The target is the bacterial small ribosomal subunit protein bS20.

Target sequence: MPNSVSAKKSHRQSLRRRARNRGQRSALRTAVRKVRDAVANGENEEATKLLAAATSKLDRAACKNLIHANKARRTKSRLNKLVNKNAQ

Starting minibinder sequence: SEEELREDKRRLRRIKRVYIEEYKDIAEEGGEDAEEELMRIGRRFARNIIKIAKKHSSAIARRFEEIARNSTSAGELFDALVSGMEDFINQ

The predicted pose of the binder on its target:
């Protein structure tokens, strides 16, 4: 059985981690939504600018293991398709 | 007015594409808040769709209002909004 000091430290670290992750995930979702909103409004230049910012946040989030690398890759691919749609 | 309808149908095509991608992203992530979040985005998109529909048909706008009011799950809301947009676009 783990001692009570080790268990208390583990619990405290878990609570702090959950709070940080919630804030970071919210900021990530906002960045992605800004891209999508710009596309829906037909604001192509703004969407391209916001795509660069969202891509950077997705890459950082994957590096920090906030999201899986496959999730980051998939989301970036989908955002790129939305921003770079062609007449084809 | 024909030009406005054509332009608004193009706008709805963009809205539909964006909604589908946002829905997929949230649904694939999952988690304990997913259903609430999917409902919230569906109602947000419904408001935008209703605003556009009102310009062309109060009957169509009322159908979207009923969809937003009566849907009890995010999946039901999604399917109804996407199908409704497709019907309007393809008229």
């Amino acid at each position: 059985m783990p001692n009570s000091v080790s268990a208390k430290k583990s619990h405290r670290q878990s609570l702090r981690r959950r709070a940080r992750n919630r804030g970071q995930r919210s900021a990530l979702r906002t960045a992605v939504r800004k891209v999508r909103d710009a596309v829906a409004n037909g604001e192509n230049e703004e969407a391209t600018k916001l795509l660069a910012a969202a891509t950077s946040k997705l890459d950082r989030a994957a590096c920090k293991n906030l999201i899986h690398a496959n999730k980051a890759r998939r989301t970036k691919s989908r955002l790129n398709k939305l921003v770079n749609k062609n007449a084809q | 007015s024909e030009e406005e309808l054509r332009e608004d149908k193009r706008r709805l095509r963009r809205i539909k594409r964006v909604y589908i991608e946002e829905y997929k992203d949230i649904a694939e992530e999952g988690g304990e808040d997913a259903e609430e979040e999917l409902m919230r985005i569906g109602r947000r998109f419904a408001r935008n769709i209703i605003k556009i529909a009102k310009k062309h048909s109060s009957a169509i706008a009322r159908r979207f209002e009923e969809i937003a009011r009566n849907s009890t799950s995010a999946g039901e809301l999604f399917d109804a909004l996407v199908s409704g947009m497709e019907d309007f676009i393809n008229q």

All the structures and binding effects described here are computed predictions, not measurements.

The first trial puts histidine in place of both Lys24 and Arg44 of the starting design, which serves as the reference, the best design so far. Lys24 has no steady contact with the target, while Arg44, on the binder's second helix, forms a salt bridge with target Asp37 and lies against the like-charged Arg33. The sequence containing both histidines is predicted to bind more loosely. It has no reliable modelled position on the target. Losing the salt bridge could be responsible, though this trial cannot separate the replacements.

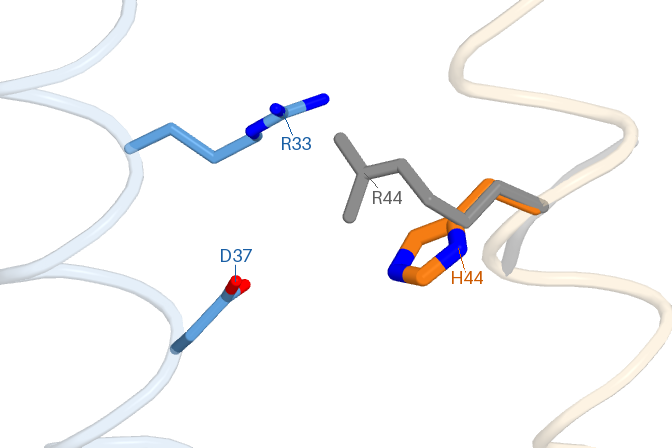
Histidine in place of Arg44, laid onto the reference pose near target Arg33 and Asp37, with the old side chain gray, the new one orange and target residues blue. Dashes in these pictures mark polar contacts in a single prediction; the text counts only contacts that most of the models share.

Trial 2 moves to the binder's first helix, with aspartate in place of both Glu22 and Glu28. Glu22 rests against target Arg36, and Glu28 forms salt bridges with target Arg74 and Arg78. Carrying these replacements, the binder is expected to attach less firmly. Its placement becomes uncertain. Aspartate keeps the negative charge but is one carbon shorter, so reach may matter at one or both positions.

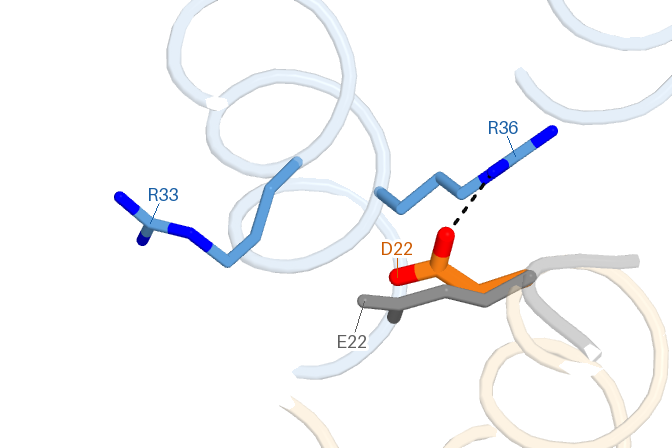
Aspartate in place of Glu22, with target Arg33 and Arg36.

Trial 3 tries tryptophan in place of Asp25, a first-helix residue that makes salt bridges with target Arg36 and Lys71. When you put this tryptophan into the binder, predicted affinity falls. No dependable complex emerges. The replacement removes a charge and adds a large double ring, which may be hard to accommodate among the target's long basic side chains.

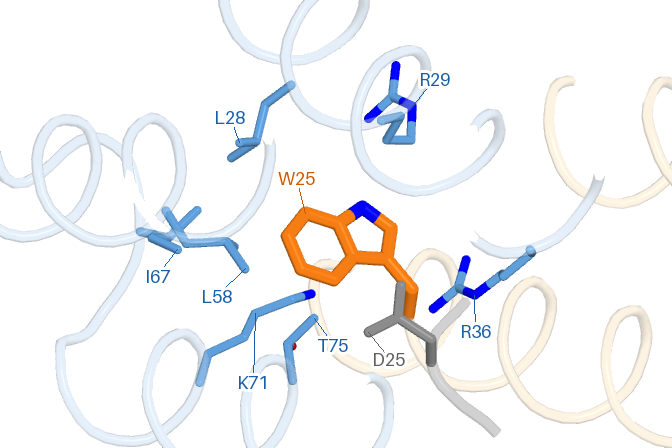
Tryptophan in place of Asp25, with target residues including Arg36, Lys71 and Thr75.

In trial 4, tryptophan stands in place of Val18, which nestles against target Arg36, Val39 and Ala40. The resulting sequence is predicted to bind more loosely. How it would sit on the target is unclear. Both side chains are hydrophobic, so the likely problem is shape: a spot that suits compact valine may have no room for tryptophan.

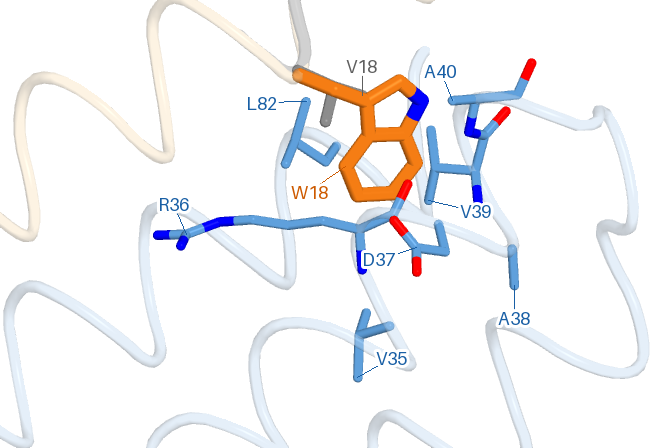
Tryptophan in place of Val18, laid onto the reference pose near target Arg36, Val39 and Ala40.

Trial 5 has valine in place of Arg14, which hydrogen bonds to the backbone of target Ala40 and touches Gly42. Carrying valine here, the binder should attach with about equal firmness, according to the prediction. The new side chain leans on target Val39 and Asn86, and that contact may make up for the lost hydrogen bond. The reference keeps Arg14.

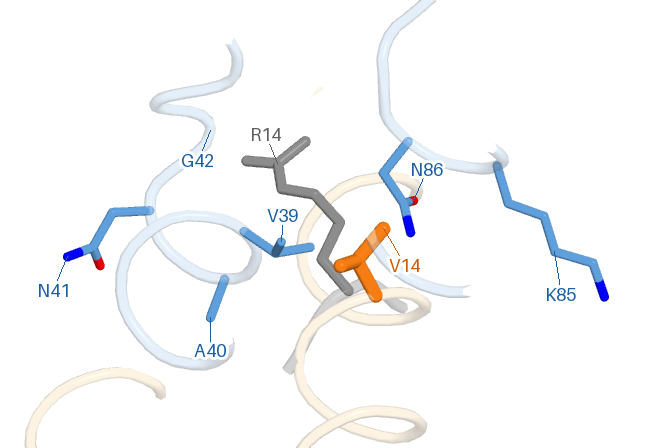
Valine in place of Arg14, with target residues including Val39, Ala40 and Asn86.

Trial 6 combines leucine in place of Ile20, which has no lasting target contact, with glutamate in place of Asp25, the partner of target Arg36 and Lys71. When you make both replacements, computed affinity roughly holds. Leu20 also stays clear of the target. Glu25 keeps the bridge to Arg36 but not Lys71, and the binder's Glu22 gains one to target Arg33. These shifts may cancel out, and neither replacement is kept.

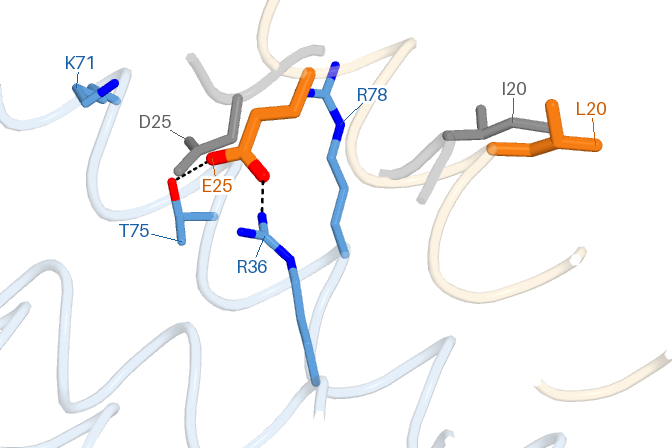
Glutamate in place of Asp25 and leucine in place of Ile20, with target Arg36, Lys71, Thr75 and Arg78.

Trial 7 reverses a charge, with glutamate in place of Arg17, which sits close to the target's similarly positive Lys85. The sequence containing Glu17 is predicted to bind about as tightly as the reference. The glutamate forms a salt bridge with Lys85, hydrogen bonds to target Asn86 and touches Leu82. These favorable-looking contacts do not explain the lack of a gain, and Arg17 stays.

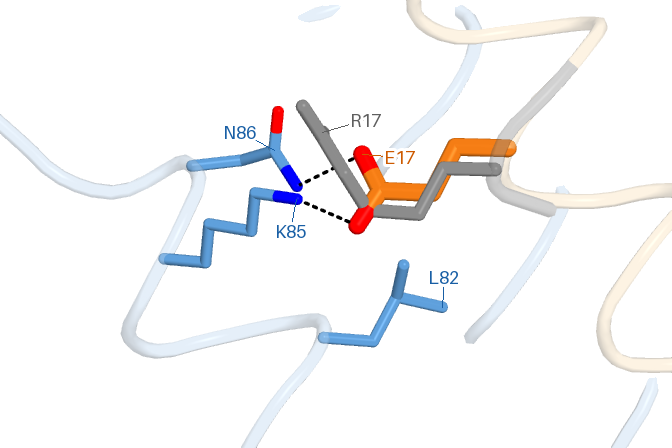
Glutamate in place of Arg17, with target Leu82, Lys85 and Asn86.

Trial 8 pairs valine in place of Glu21 with arginine in place of Glu29. Glu21 lies against target Leu82, and Glu29 only grazes target Lys71. Carrying the pair, the binder is expected to attach less firmly. The modelling cannot settle on an arrangement for it. Trading two acids for a neutral and a positive residue plausibly weakens attraction to this basic surface, although either replacement could dominate.

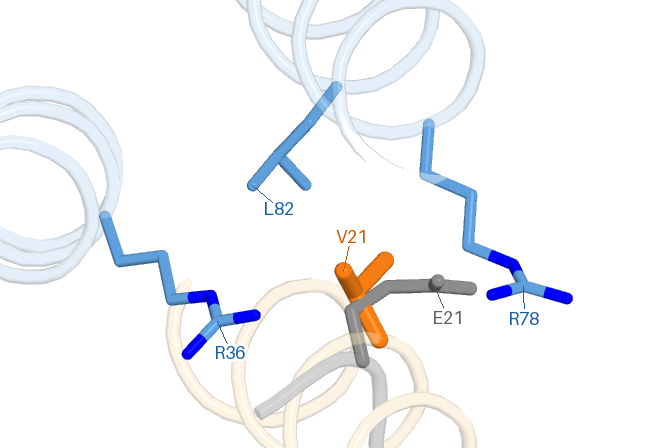
Valine in place of Glu21, with target Arg36, Arg78 and Leu82.

Trial 9 uses serine in place of Val18 and aspartate in place of Glu21, the residues touching the target's Arg36, Val39 and Ala40, and its Leu82, respectively. When you put both into the binder, predicted affinity falls. The binding geometry is left in doubt. Each replacement removes carbon from a nonpolar contact, so together they may leave the target's hydrophobic patch poorly covered.

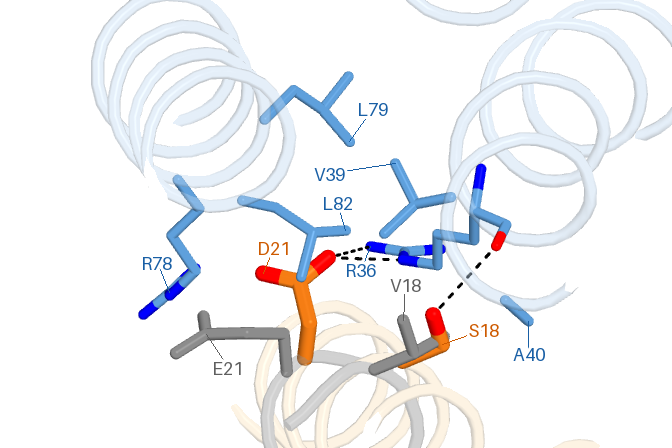
Serine in place of Val18 and aspartate in place of Glu21, with target residues including Val39, Ala40 and Leu82.

Trial 10 takes aspartate in place of Glu22 on its own, at the contact with target Arg36. The sequence containing this single replacement is predicted to bind more loosely. Again there is no trustworthy placement. Since the charge is unchanged, glutamate's extra length seems to matter. This replacement could account for trial 2, leaving the effect of shortening Glu28 unknown.

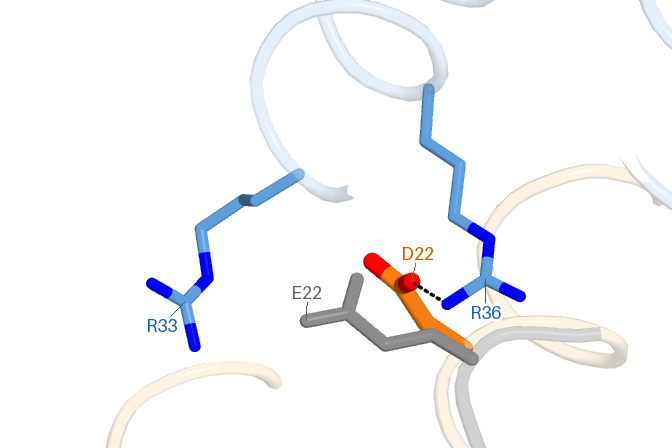
Aspartate in place of Glu22 alone, with target Arg33 and Arg36.

Trial 11 likewise isolates histidine in place of Arg44, the salt-bridge partner of target Asp37. Carrying only this replacement, the binder is expected to attach less firmly. It cannot be positioned with confidence, so trial 1 needs no contribution from His24 to explain it. Shorter and mostly uncharged, histidine probably cannot sustain the bridge, which seems to outweigh any repulsion from target Arg33.

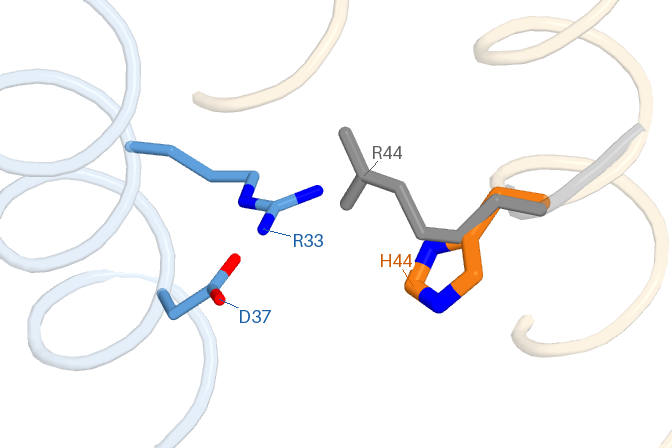
Histidine in place of Arg44 alone, laid onto the reference pose near target Arg33 and Asp37.

Trial 12 puts glutamine in place of Glu22, beside target Arg36. When you make this replacement, computed affinity falls. The modelled complex is unreliable. Glutamine keeps the length and loses the charge, while aspartate did the opposite, so this position appears to need both.

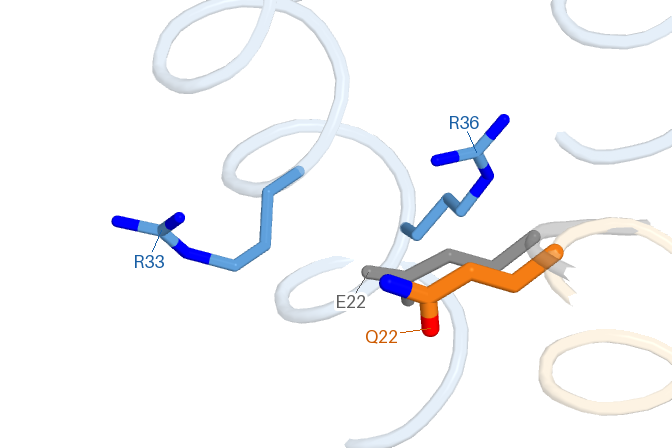
Glutamine in place of Glu22, with target Arg33 and Arg36.

Trial 13 brings tyrosine in place of Asp25 and leucine in place of Glu29. The former bridges to target Arg36 and Lys71, and the latter just brushes Lys71. The sequence containing both is predicted to bind more loosely. No clear binding arrangement appears. A bulky ring at position 25 recalls trial 3, but the loss of negative charge at position 29 may also contribute.

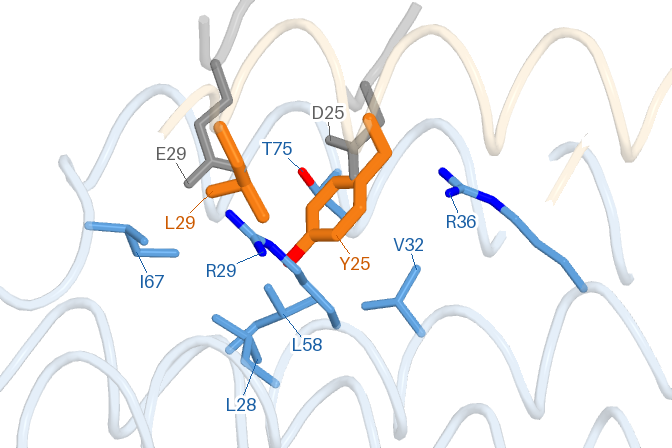
Tyrosine in place of Asp25 and leucine in place of Glu29, with target residues including Arg29, Val32 and Arg36.

Trial 14 sets aspartate in place of Glu29, with its faint touch on target Lys71, and leucine in place of Ala80, a fourth-helix residue with no steady target contact. Carrying both, the binder is predicted to attach more firmly, and it becomes the reference. Asp29 sits against Lys71 and forms salt bridges with it and target Arg74, while the binder's Arg17 comes to rest on target Lys85. The shorter acid may hold its charge in a better spot. Leu80 makes no steady contact, but an indirect contribution cannot be excluded.

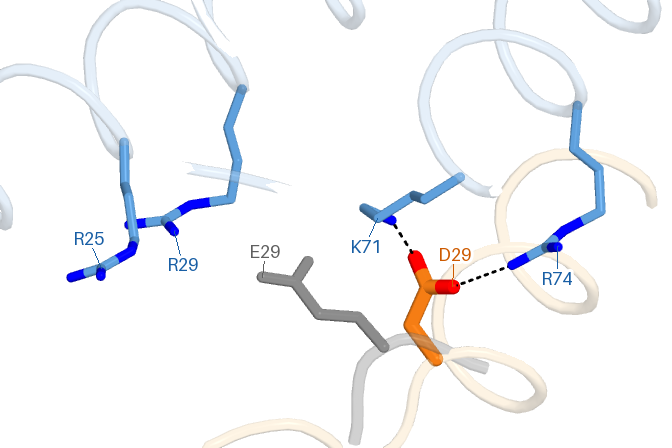
Aspartate in place of Glu29, with target Arg25, Arg29, Lys71 and Arg74.

Trial 15 tries glutamate in place of Val18, which in the new reference touches target Leu82 as well as Arg36, Val39 and Ala40. When you put this acid into the binder, predicted affinity falls sharply. The design has no convincing position on the target. Even with Arg36 nearby, pressing a charge into a mostly nonpolar patch is probably costly. The tryptophan and serine variants also fit a preference for a small hydrophobic residue.

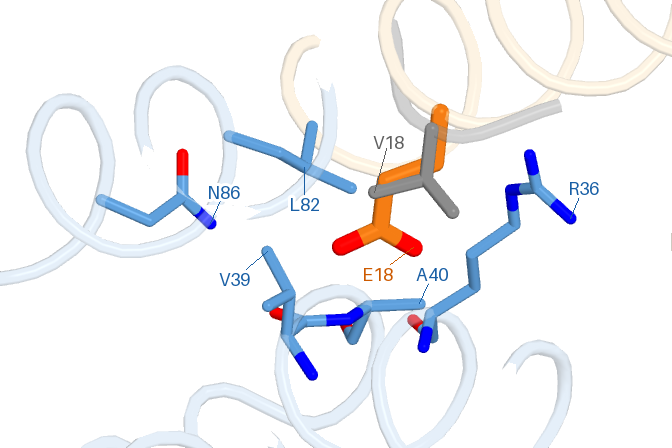
Glutamate in place of Val18, laid onto the reference pose near target Arg36, Val39, Ala40 and Leu82.

Trial 16 has histidine in place of Asp25, which now lies against target Arg78 and forms salt bridges with it and Arg36. The sequence containing His25 is predicted to bind far more loosely. Its placement is unresolved. Like tryptophan and tyrosine, histidine removes the charge and introduces a rigid ring, which may crowd the neighboring arginines.

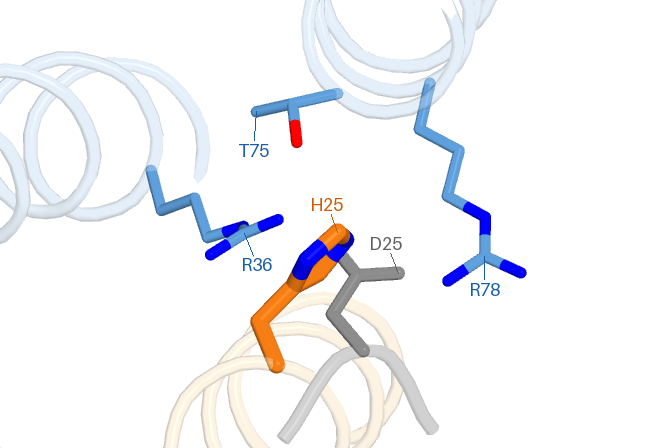
Histidine in place of Asp25, with target Arg36, Thr75 and Arg78.

Trial 17 puts glutamine in place of Glu37 on the binder's second helix. This glutamate bridged to target Arg29 in the starting design but hardly reaches it in the current reference. Carrying Gln37, the binder is expected to attach more firmly, and it takes over as the reference. The glutamine has no steady target contact. Elsewhere, the binder's Arg14 settles against target Ala40 and its Arg17 leaves target Lys85. These small shifts offer no clear explanation for the gain.

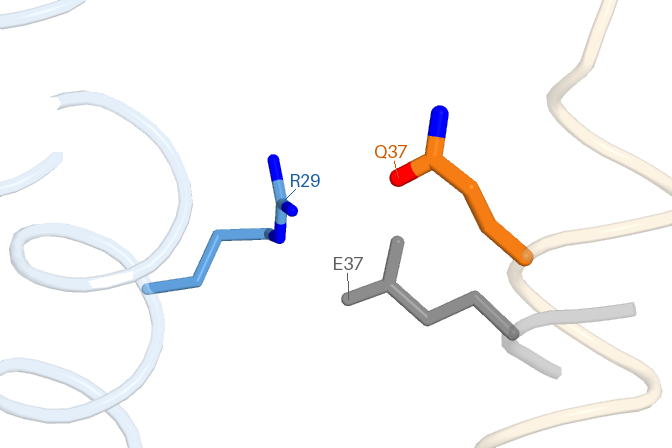
Glutamine in place of Glu37, with target Arg29.

Trial 18 introduces tyrosine in place of both Arg17 and Asp29. Here Arg17 hydrogen bonds to target Asn86, and Asp29 forms salt bridges with target Lys71, Arg74 and Arg78. When you put in both tyrosines, computed affinity falls. Tyr17 lies against target Leu82 and Lys85, Tyr29 against Arg74, and the binder's Glu21 picks up contact with Leu82. The new packing probably fails to repay the lost salt bridges, though the two replacements share the result.

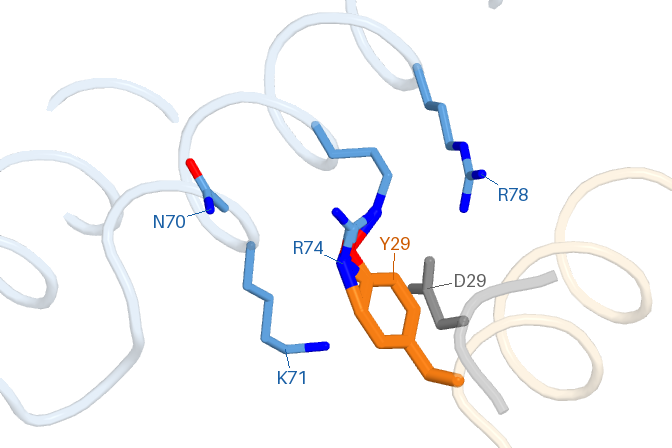
Tyrosine in place of Asp29, with target Asn70, Lys71, Arg74 and Arg78.

Trial 19 uses serine in place of Asp25, still bridging to target Arg36 and Arg78. The sequence containing Ser25 is predicted to bind more tightly, and it becomes the reference. Serine keeps the contact with Arg78, while the binder's Glu21 now bridges to Arg36 and leans on Arg78. The binder's Arg17 gains a hydrogen bond to the backbone of target Leu82, and its Arg44 no longer presses on target Arg33. Charge at position 25 is therefore dispensable. A small side chain may let Glu21 take over, which suggests that the ringed replacements suffered from their bulk.

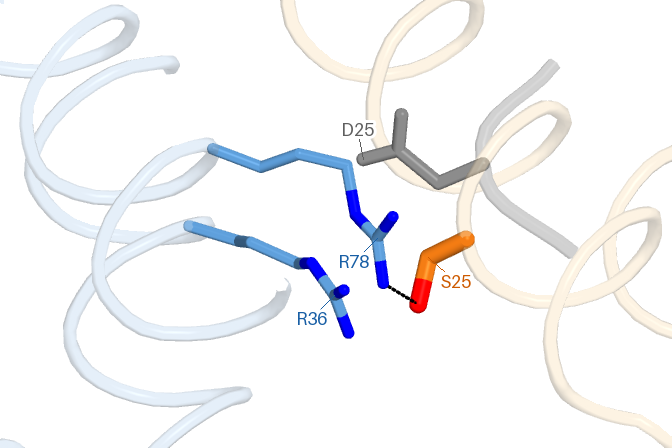
Serine in place of Asp25, with target Arg36 and Arg78.

That design is the best overall, carrying Ser25, Asp29, Gln37 and Leu80. It is predicted to bind far better than the starting design, with a confidently modelled interface.

Final sequence: SEEELREDKRRLRRIKRVYIEEYKSIAEDGGEDAEEQLMRIGRRFARNIIKIAKKHSSAIARRFEEIARNSTSAGELFDLLVSGMEDFINQ

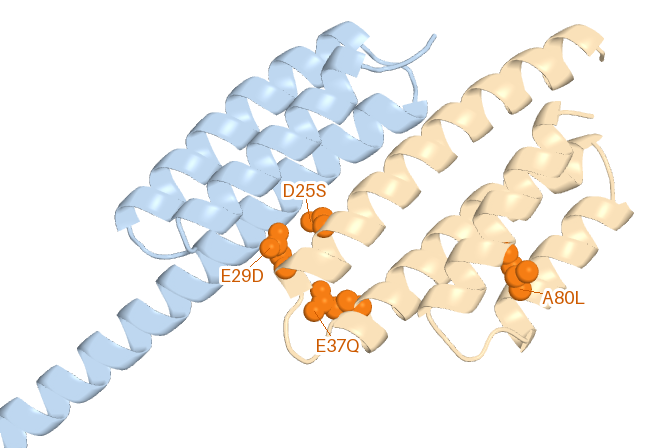
The final complex, with the target pale blue, the binder pale orange and the side chains that differ from the start as orange spheres.

For this target, the predictions favor a helix that combines a compact hydrophobic contact with well-placed acids. Valine at binder position 18 covers the target's Val39, Ala40 and Leu82 beside Arg36. Position 22 wants glutamate's length and charge for target Arg33 and Arg36. Glu21 serves target Arg36, Arg78 and Leu82, Glu28 pairs with Arg78, and the short acid at position 29 meets Lys71, Arg74 and Arg78, although these binder positions were only changed alongside others. Position 25 does best with small serine. Binder positions 14 and 17 are more forgiving, and on the second helix the predictions prefer glutamine to glutamate at 37 and arginine to histidine at 44.

They argue against bulk or charge at position 18, rings at 25, and shortening or neutralizing Glu22. They also discourage adding acids simply because the target is basic, since a new salt bridge from position 17 brings no predicted gain, while removing the charges at 25 and 37 does.